# Interface mutations in a nanobody against a bacterial response regulator

## Starting design and binding mode

The target is a response regulator from Pseudomonadota, possibly shown as a single domain. Response regulators are signalling proteins commonly switched by phosphorylation. The binder is a 126-residue nanobody (VHH). Both chains are numbered sequentially from their first residue, so antibody numbering schemes do not apply.

Target sequence: MSNRPVVLVVEDDVLVRVVTTEILEENGYAPLVASSADEGLVTLVNRPEVEVVVTDVILPGTLDGLGFVSEIRKRWPHKAVVVTSGRAPEMAAANAPNTVFLQKPFDQKALVAALSQAQTV

Starting binder sequence: QVQLQESGGGLVQAGGSLTLSCAVSGLTFSSIVMGWFRQAPGKEREFVAAISRYNGKTYYTDSVKGRFTISRDNAKNTVFLQMNSLKPEDTAVYYCAALQFYSDVDSGEPPNLFYWGQGTQVTVSS

The predicted pose of the binder on its target:
């Protein structure tokens, strides 16, 4: 039996989603996946054990990644969030408690460090 | 330079089989996720299959599950797509793709996350 922390990965690109889940599994996490912010919100409602959300800034649909983060802050203020982006200046919107920005490309150590940082108060 | 070279496409009758190959050079093969995509005439490119770097875990779009098998040979820097029980709706140009996620940014150039082959035609006749 695994007591692995549950992480929701919100990423519309299949290969990026595969790599991210692979890193998470190797480092003792239990990944769940969503391909849009809307799917991510449904998952968060249905799976309250999700401890951390890893989300891309750029997502398809009416709610982008920053909008998704804003919804998480309102509805589940204690869940940790890692926001991934290819551009650091576009991520300069706001620093929030338990929210960490992670610039792409990143390696295994960077993702794991960001997860630990986001979960530390 | 990075090259992804597909081969093995062709004309096959419905119910038949083909094996596609993709030889990769210019990347550290063990550090990339490999996948196959396809594009039928008048449609957008769609995901077909992917294979992990480490544990051999495979991913498939629903329409090919049970018929297609992706595999990789790290010694030959090659990824394969075994296509069985082919249907006319599998007709498309098939593209090999690589995602390099762990690039070193010391080079001063932005990393290129995706690399694509030139494609190989698969035609399934009824």
């Amino acid at each position: 039996m695994s007591n692995r922390p549950v992480v929701l990965v919100v990423e519309d690109d299949v290969l990026v989603r595969v790599v991210t889940t692979e890193i998470l599994e190797e480092n003792g996490y239990a990944p769940l996946v969503a391909s849009s912010a809307d799917e991510g919100l449904v998952t968060l409602v249905n799976r309250p054990e999700v401890e951390v959300v890893v989300t891309d800034v750029i997502l398809p649909g009416t709610l982008d990644g920053l909008g998704f983060v804003s919804e998480i802050r309102k509805r589940w203020p204690h869940k940790a969030v890692v926001v991934t982006s290819g551009r650091a200046p576009e991520m300069a919107a706001a620093n929030a408690p338990n929210t960490v920005f992670l610039q792409k490309p990143f390696d295994q150590k960077a993702l794991v460090a960001a997860l630990s940082q986001a979960q530390t108060v | 330079q990075v090259q992804l070279q597909e081969s093995g496409g062709g004309l096959v009758q419905a119910g038949g089989s083909l094996t596609l190959s993709c030889a990769v050079s210019g990347l550290t093969f063990s550090s990339i996720v490999m996948g196959w995509f396809r594009q039928a005439p008048g449609k957008e490119r769609e995901f077909v299959a992917a294979i992990s770097r480490y544990n051999g875990k495979t991913y498939y779009t629903d329409s090919v599950k049970g018929r297609f098998t992706i595999s990789r040979d790290n010694a030959k820097n090659t990824v394969f797509l075994q296509m069985n029980s082919l249907k006319p709706e599998d007709t498309a140009v098939y593209y090999c793709a690589a995602l390099q996620f762990y690039s070193d940014v010391d080079s001063g150039e932005p990393p290129n996350l995706f690399y694509w082959g030139q494609g190989t035609q698969v035609t399934v006749s009824s």

All structures and binding effects described here are computed, not measured, and need experimental confirmation.

The starting design sits on a target helix running through Val18, Glu22 and Glu26, and on loops around Asp13 and Pro105 to Asp107. The centre is greasy: binder Val33 (CDR1), Leu99 and Phe101 (both CDR3) cover target Leu15, Val16, Val19, Ile23 and Phe106, while framework residues Phe37 and Phe47 rest against Leu15 and Val14. The rim is charged: in CDR2, Arg53 forms a salt bridge with target Glu22, and Lys57 forms one with target Glu25. At the far side of CDR3, Phe114 lies against target Asp13, Leu15 and Val16, and Pro111 meets target Pro105.

## Trial 1: Ser30Glu and Tyr54Phe

This trial combines Ser30Glu in CDR1 with Tyr54Phe in CDR2. Variant Ser30Glu/Tyr54Phe has a predicted affinity at parity with the starting design, which remains the current lead. Residue 30 has no lasting target contact as either serine or glutamate. Residue 54 rests on target Glu26 before and after the change. The retained aromatic ring probably accounts for the small effect, with the tyrosine hydroxyl adding little here.

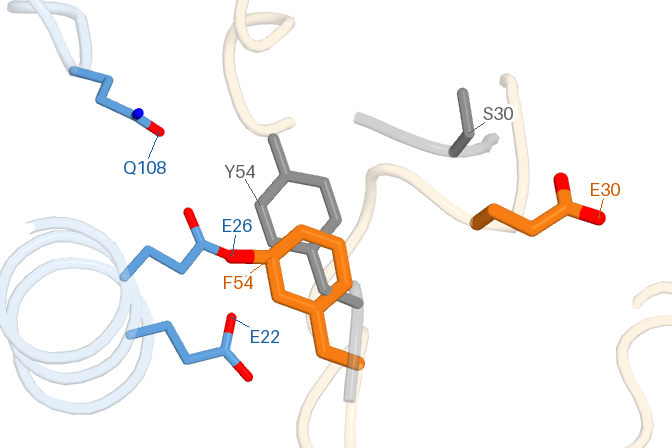
Close-up of Tyr54Phe and Ser30Glu, with the old side chains gray, the new ones orange, and target Glu22, Glu26 and Gln108 blue. Throughout, dashed lines are the polar contacts of just the one model drawn; a bond that most other predictions lack is treated as absent in the text.

## Trial 2: Ala50Phe and Pro111Phe

Ala50Phe in CDR2 is paired with Pro111Phe in CDR3. What this pair does to binding is weaken it, by prediction, and neither mutation is kept. In the current lead, Ala50 only grazes target Leu15, and Pro111 lies against target Pro105. The model of the variant is too uncertain to show what replaces these contacts. Two much larger side chains may be hard to accommodate, but the pair does not reveal which matters more.

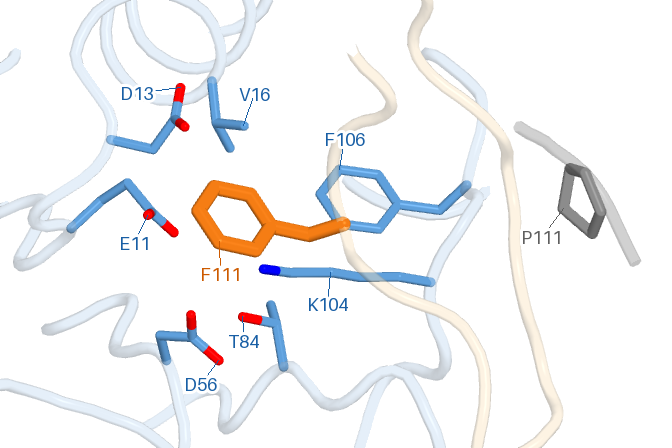
Close-up of Pro111Phe, with the variant laid onto the earlier design's pose and target Glu11, Asp13, Val16, Asp56, Thr84, Lys104 and Phe106 drawn.

## Trial 3: Phe114Trp

Phe114Trp is a single mutation near the end of CDR3. Binding to the target under Phe114Trp is predicted to be impaired, and the current lead stays unchanged. Phe114 covers target Asp13, Leu15 and Val16; the tryptophan variant has no reliable modelled placement from which to read new contacts. Both side chains are aromatic, so the larger size of tryptophan is a plausible cause.

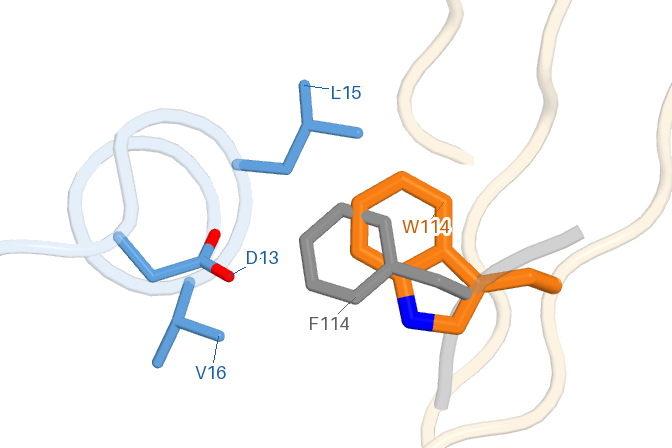
Close-up of Phe114Trp, with target Asp13, Leu15 and Val16 drawn.

## Trial 4: Val33Ile and Ala50Tyr

Val33Ile in CDR1 is combined with Ala50Tyr in CDR2. Variant Val33Ile/Ala50Tyr has a predicted affinity at parity with the current lead, which is retained. The binder shifts on the target. Residue 33 moves from target Val18 and Val19 to Val18 and Glu22, and Tyr50 now covers Val18. In exchange, the Arg53 salt bridge with Glu22 disappears, as do the contacts of Tyr59 with Val18 and of Leu99 with Leu15. The added nonpolar contact may offset these losses.

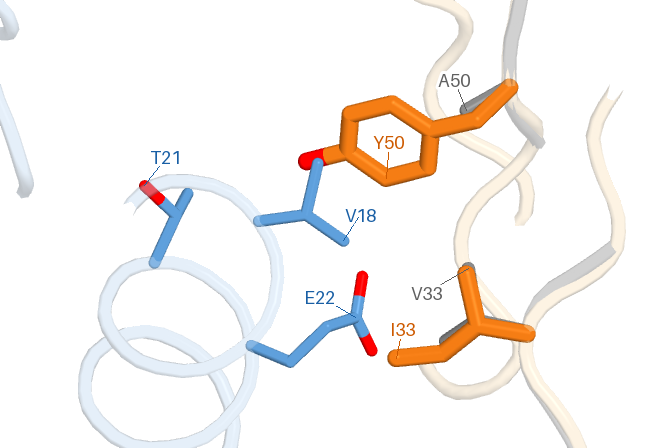
Close-up of Val33Ile and Ala50Tyr, with the old binder laid onto the new pose and target Val18, Thr21 and Glu22 drawn.

## Trial 5: Val33Thr and Ser52Asp

Val33Thr in CDR1 comes with Ser52Asp in CDR2. What this pair does to binding is weaken it, according to the prediction, so the current lead stands. Val33 covers target Val18 and Val19, while Ser52 lightly brushes target Glu22. The variant's contacts cannot be read with confidence. Aspartate would bring a negative charge towards an acidic target residue, a likely penalty, though the threonine may also contribute.

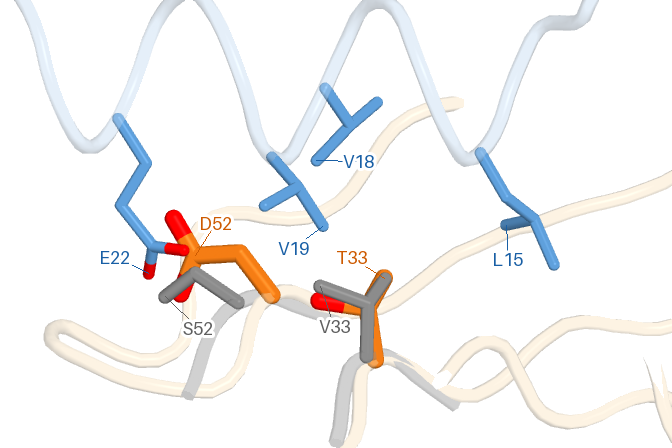
Close-up of Val33Thr and Ser52Asp, with target Leu15, Val18, Val19 and Glu22 drawn.

## Trial 6: Phe101Pro and Tyr102Lys

These mutations are neighbours in CDR3: Phe101Pro and Tyr102Lys. Binding to the target under this pair is predicted to be impaired, and neither change is carried forward. Phe101 fills a patch made by target Val19, Ile23 and Phe106, and Tyr102 lies on target Asp107 and Gln108. No trustworthy arrangement emerges for the replacements. Loss of the aromatic ring at 101 is a reasonable suspect, but the effects are not separated.

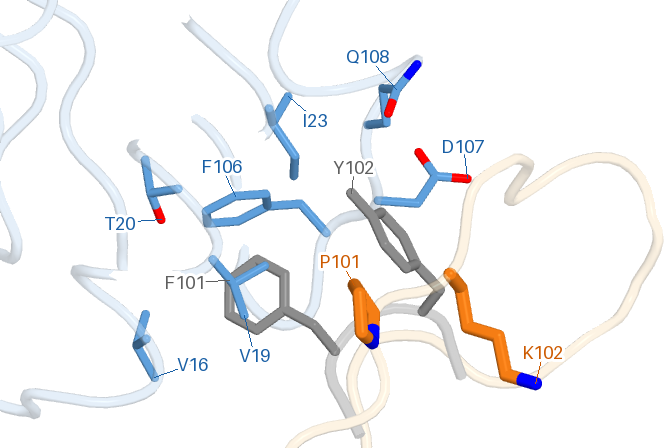
Close-up of Phe101Pro and Tyr102Lys, with target Val16, Val19, Thr20, Ile23, Phe106, Asp107 and Gln108 drawn.

## Trial 7: Ala97Met, Leu99Asp and Tyr102Arg

Three CDR3 positions change together: Ala97Met, Leu99Asp and Tyr102Arg. Variant Ala97Met/Leu99Asp/Tyr102Arg shows a predicted affinity loss, leaving the current lead in place. Ala97 hardly meets target Leu15, Leu99 is buried against Leu15, Val16 and Val19, and Tyr102 covers Asp107 and Gln108. The variant's own interface is unresolved. A charged aspartate facing three nonpolar target residues is probably unfavourable, although the other two mutations could also matter.

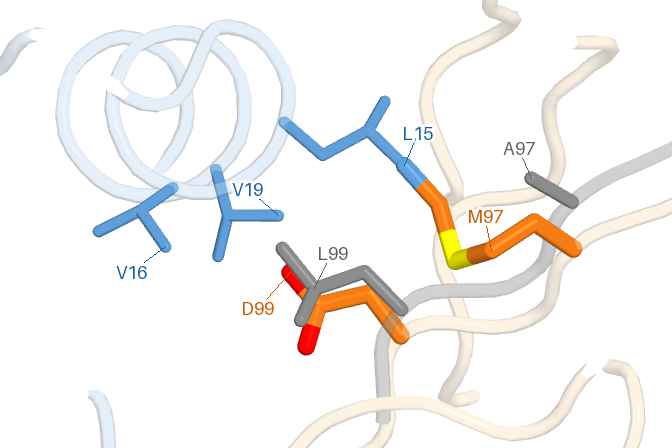
Close-up of Leu99Asp and Ala97Met, with target Leu15, Val16 and Val19 drawn.

## Trial 8: Tyr54Phe, Lys57Phe and Phe101Asp

Tyr54Phe and Lys57Phe in CDR2 join Phe101Asp in CDR3. What this triple does to binding is weaken it in the prediction, and the current lead is kept. Before the change, Tyr54 touches target Glu26, Lys57 pairs with Glu25, and Phe101 covers Val19, Ile23 and Phe106. The new contacts remain undefined. Placing a charge at 101 against that greasy patch offers one likely reason; losing the lysine may be another part of the result.

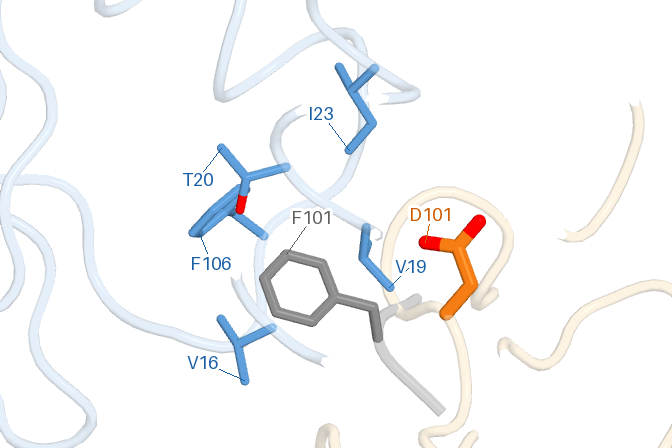
Close-up of Phe101Asp, with target Val16, Val19, Thr20, Ile23 and Phe106 drawn.

## Trial 9: Val33Leu, Arg53Tyr and Tyr102Lys

This trial spans all three CDRs with Val33Leu, Arg53Tyr and Tyr102Lys. Binding to the target under the triple is predicted to be impaired, and none of it is adopted. Val33 covers target Val18 and Val19, Tyr102 covers Asp107 and Gln108, and Arg53 holds Glu22 through both a salt bridge and a backbone hydrogen bond. The variant cannot be placed confidently. Tyrosine lacks the positive charge that pairs with Glu22, a likely but not isolated cause.

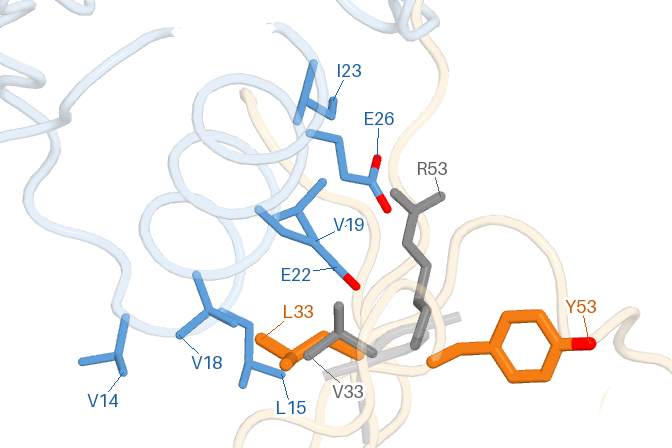
Close-up of Val33Leu and Arg53Tyr, with the variant laid onto the earlier design's pose and target Val14, Leu15, Val18, Val19, Glu22, Ile23 and Glu26 drawn.

## Trial 10: Asn55Thr

Asn55Thr is a single mutation in CDR2. Variant Asn55Thr shows a predicted affinity gain and becomes the current lead. Asn55 makes only marginal contact with target Glu22 and Glu25; Thr55 just reaches Glu22. Elsewhere, Val33 gains contact with Leu15, and Arg53 with Val19. These small changes do not clearly explain the gain.

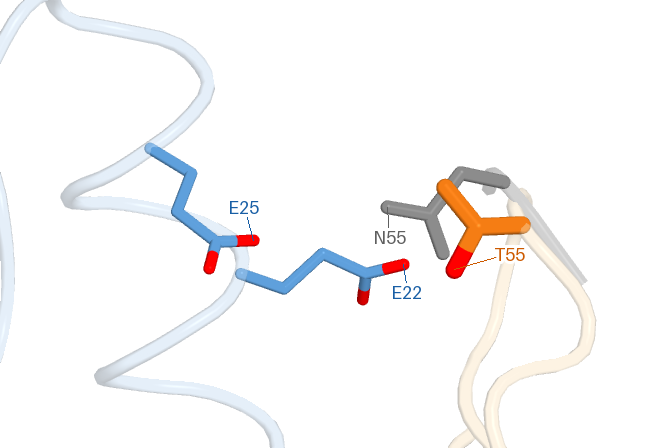
Close-up of Asn55Thr, with target Glu22 and Glu25 drawn.

## Trial 11: Tyr59Gln and Phe101Tyr

Tyr59Gln in CDR2 is tested with Phe101Tyr in CDR3. What this pair does to binding is leave it as is, by prediction, and the current lead is unchanged. Gln59 loses the firm contact of Tyr59 with target Val18. Tyr101 keeps Val19, Ile23, Phe106 and Asp107 but gives up Gln108. Thr55 gains hydrogen bonds to Glu22, while Arg53 no longer lies against that residue. Keeping an aromatic ring at 101 probably helps preserve the interface.

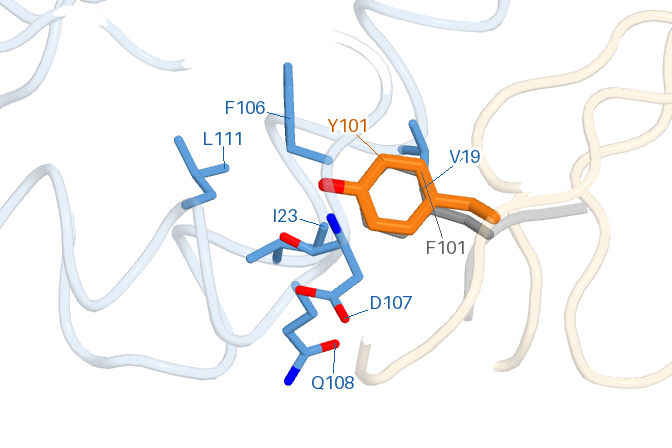
Close-up of Phe101Tyr, with target Val19, Ile23, Phe106, Asp107, Gln108 and Leu111 drawn.

## Trial 12: Tyr54Leu, Lys57Ser and Asp104Ile

Tyr54Leu and Lys57Ser in CDR2 are combined with Asp104Ile in CDR3. Binding to the target under this triple is predicted to be impaired, so the current lead remains. Leu54 still touches target Glu26, but the backbone hydrogen bond from residue 54 to Glu22 is gone. Ser57 loses the salt bridge with Glu25. Ile104 stays against target Lys109 without the salt bridge made by Asp104, although it also removes a like charge near Asp107. The two lost charge pairs are the likeliest reason, with their shares unknown.

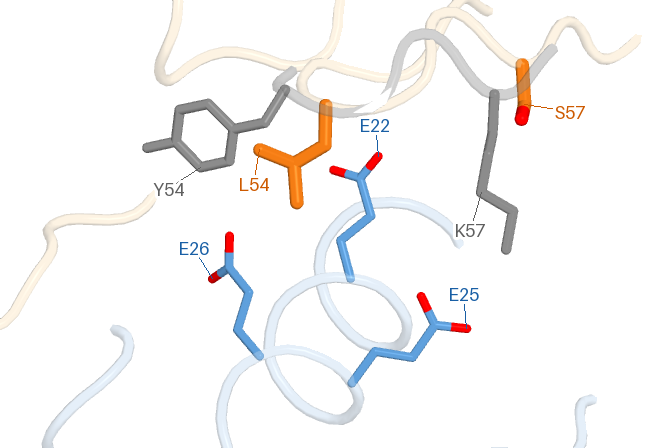
Close-up of Tyr54Leu and Lys57Ser, with target Glu22, Glu25 and Glu26 drawn.

## Trial 13: Tyr102Gly and Pro111Asn

Two CDR3 mutations, Tyr102Gly and Pro111Asn, are made together. Variant Tyr102Gly/Pro111Asn shows a predicted affinity gain, and both changes enter the current lead. Residue 102 loses its backbone-to-backbone hydrogen bond with target Gln108, and residue 111 trades its contact with Pro105 for slight touches on Pro105 and Phe106. Meanwhile, Ser103 gains a hydrogen bond to Asp107, Tyr54 reaches Glu22, and the backbone of Thr55 bonds to Glu22. The new polar contacts may outweigh the losses, but the pair leaves credit unassigned.

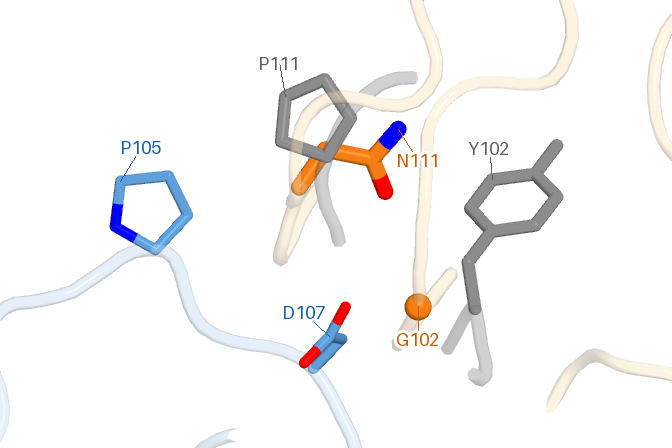
Close-up of Pro111Asn and Tyr102Gly, with target Pro105 and Asp107 drawn.

## Trial 14: Ser103Thr and Phe114His

Ser103Thr and Phe114His both lie in CDR3. What this pair does to binding is strengthen it, as predicted, and both mutations are carried forward. Thr103 preserves the hydrogen bond to target Asp107. His114 gives up the contacts of Phe114 with Asp13, Leu15 and Val16 but forms a hydrogen bond to Asp13. A polar ring probably suits this acidic edge, though the threonine's share is not isolated.

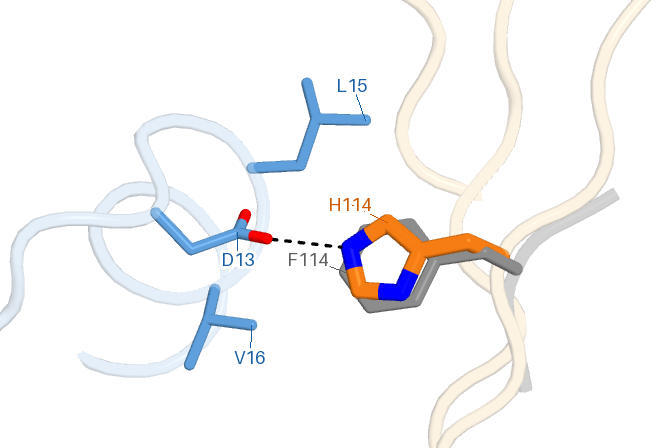
Close-up of Phe114His, with target Asp13, Leu15 and Val16 drawn.

## Trial 15: Gly56Arg, Val105Thr and Leu113Glu

Gly56Arg in CDR2 is joined by Val105Thr and Leu113Glu in CDR3. Binding to the target under this triple is predicted to be improved, and all three mutations join the current lead. None of the positions holds a stable target contact before or after the change. The modelled contacts therefore do not explain the gain, nor do they show which mutation matters.

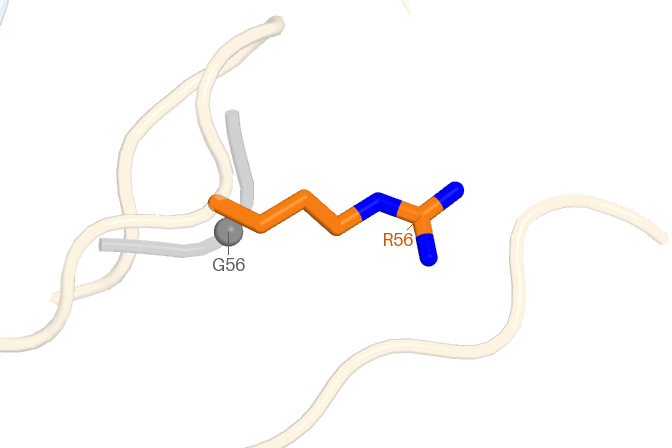
Close-up of Gly56Arg, with no target residue close enough to be drawn.

## Trial 16: Arg53Gly

Arg53Gly is a single mutation in CDR2. Variant Arg53Gly shows a predicted affinity loss, and the current lead keeps its arginine. Arg53 touches target Val19 and holds Glu22 by a salt bridge and a backbone hydrogen bond; Gly53 has no lasting contact. The backbone hydrogen bonds of Tyr54 and Thr55 to Glu22 also vanish, as does Phe37's contact with Val14. New hydrogen bonds from Ser52 and Tyr59 to Glu22 do not compensate, probably because neither residue supplies a positive charge.

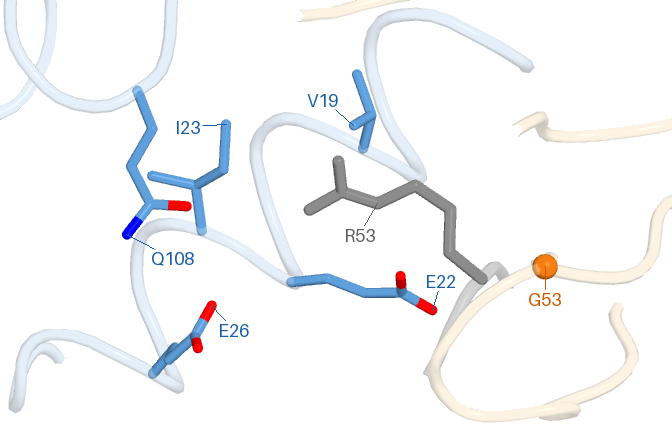
Close-up of Arg53Gly, with target Val19, Glu22, Ile23, Glu26 and Gln108 drawn.

## Trial 17: Phe101Tyr and His114Asp

Phe101Tyr and His114Asp change two CDR3 contact residues. What this pair does to binding is weaken it greatly, by prediction, and neither is accepted. Tyr101 keeps target Val19 and Phe106 and gains Val16, but loses Ile23 and Asp107. Asp114 replaces a hydrogen bond to Asp13 with a nearby like charge. Contacts from Phe37 to Val14 and from Pro110 to Pro105 also disappear, while Ser52 gains a hydrogen bond to Glu22. Repulsion between the two acids is a likely contributor, but the pair does not isolate it.

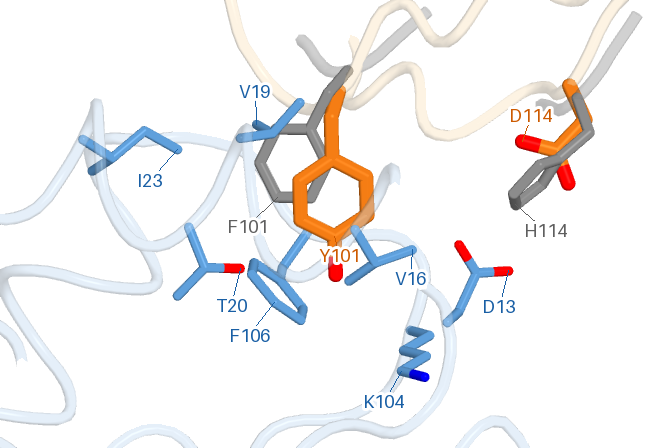
Close-up of Phe101Tyr and His114Asp, with target Asp13, Val16, Val19, Thr20, Ile23, Lys104 and Phe106 drawn.

## Final design

The overall best is the lead established in trial 15. It carries Asn55Thr, Gly56Arg, Tyr102Gly, Ser103Thr, Val105Thr, Pro111Asn, Leu113Glu and Phe114His, and its predicted affinity is far better than that of the starting design.

Final binder sequence: QVQLQESGGGLVQAGGSLTLSCAVSGLTFSSIVMGWFRQAPGKEREFVAAISRYTRKTYYTDSVKGRFTISRDNAKNTVFLQMNSLKPEDTAVYYCAALQFGTDTDSGEPNNEHYWGQGTQVTVSS

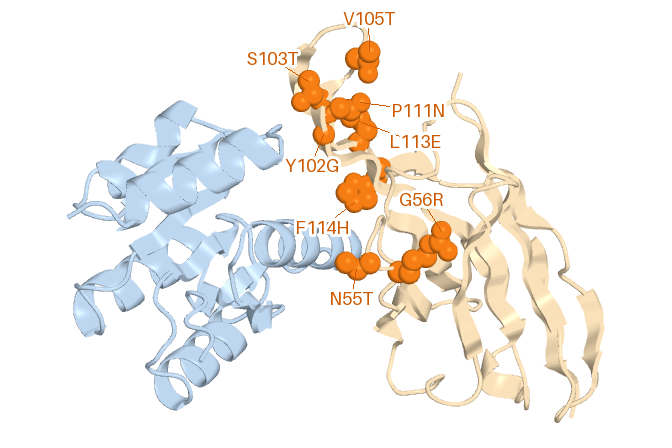
The whole final complex, with the target pale blue, the binder pale orange, and the side chains that differ from the start shown as orange spheres.

## What this target wants from a binder

The predictions favor a nonpolar core with a polar, charge-matched rim. Val33, Leu99 and Phe101 cover the target's greasy centre. Position 101 appears to need an aromatic ring: tyrosine is tolerated in one pair, whereas proline and aspartate occur only in weaker combinations. Aspartate at 99 also appears only in a losing group, so its individual cost is uncertain.

Arginine at 53 is the clearest requirement, since its replacement by glycine alone weakens predicted binding. It answers target Glu22. Lys57 plausibly does the same for Glu25, but its replacements were never tested alone. Threonine at 55 is favored by a single-mutation trial, even though its contacts give no firm reason.

Near target Asp13, position 114 favors histidine over the larger tryptophan, with some doubt because histidine arrived alongside Ser103Thr. A small hydroxyl residue at 103 can hydrogen-bond to Asp107. Glycine at 102 and asparagine at 111 are favored as a pair, not as proven individual gains.

The main things to avoid are added acids facing Glu22 or Asp13, charges in the greasy centre, and loss of the arginine at 53. The gain from positions 56, 105 and 113 is a reminder that contacts alone do not account for every prediction.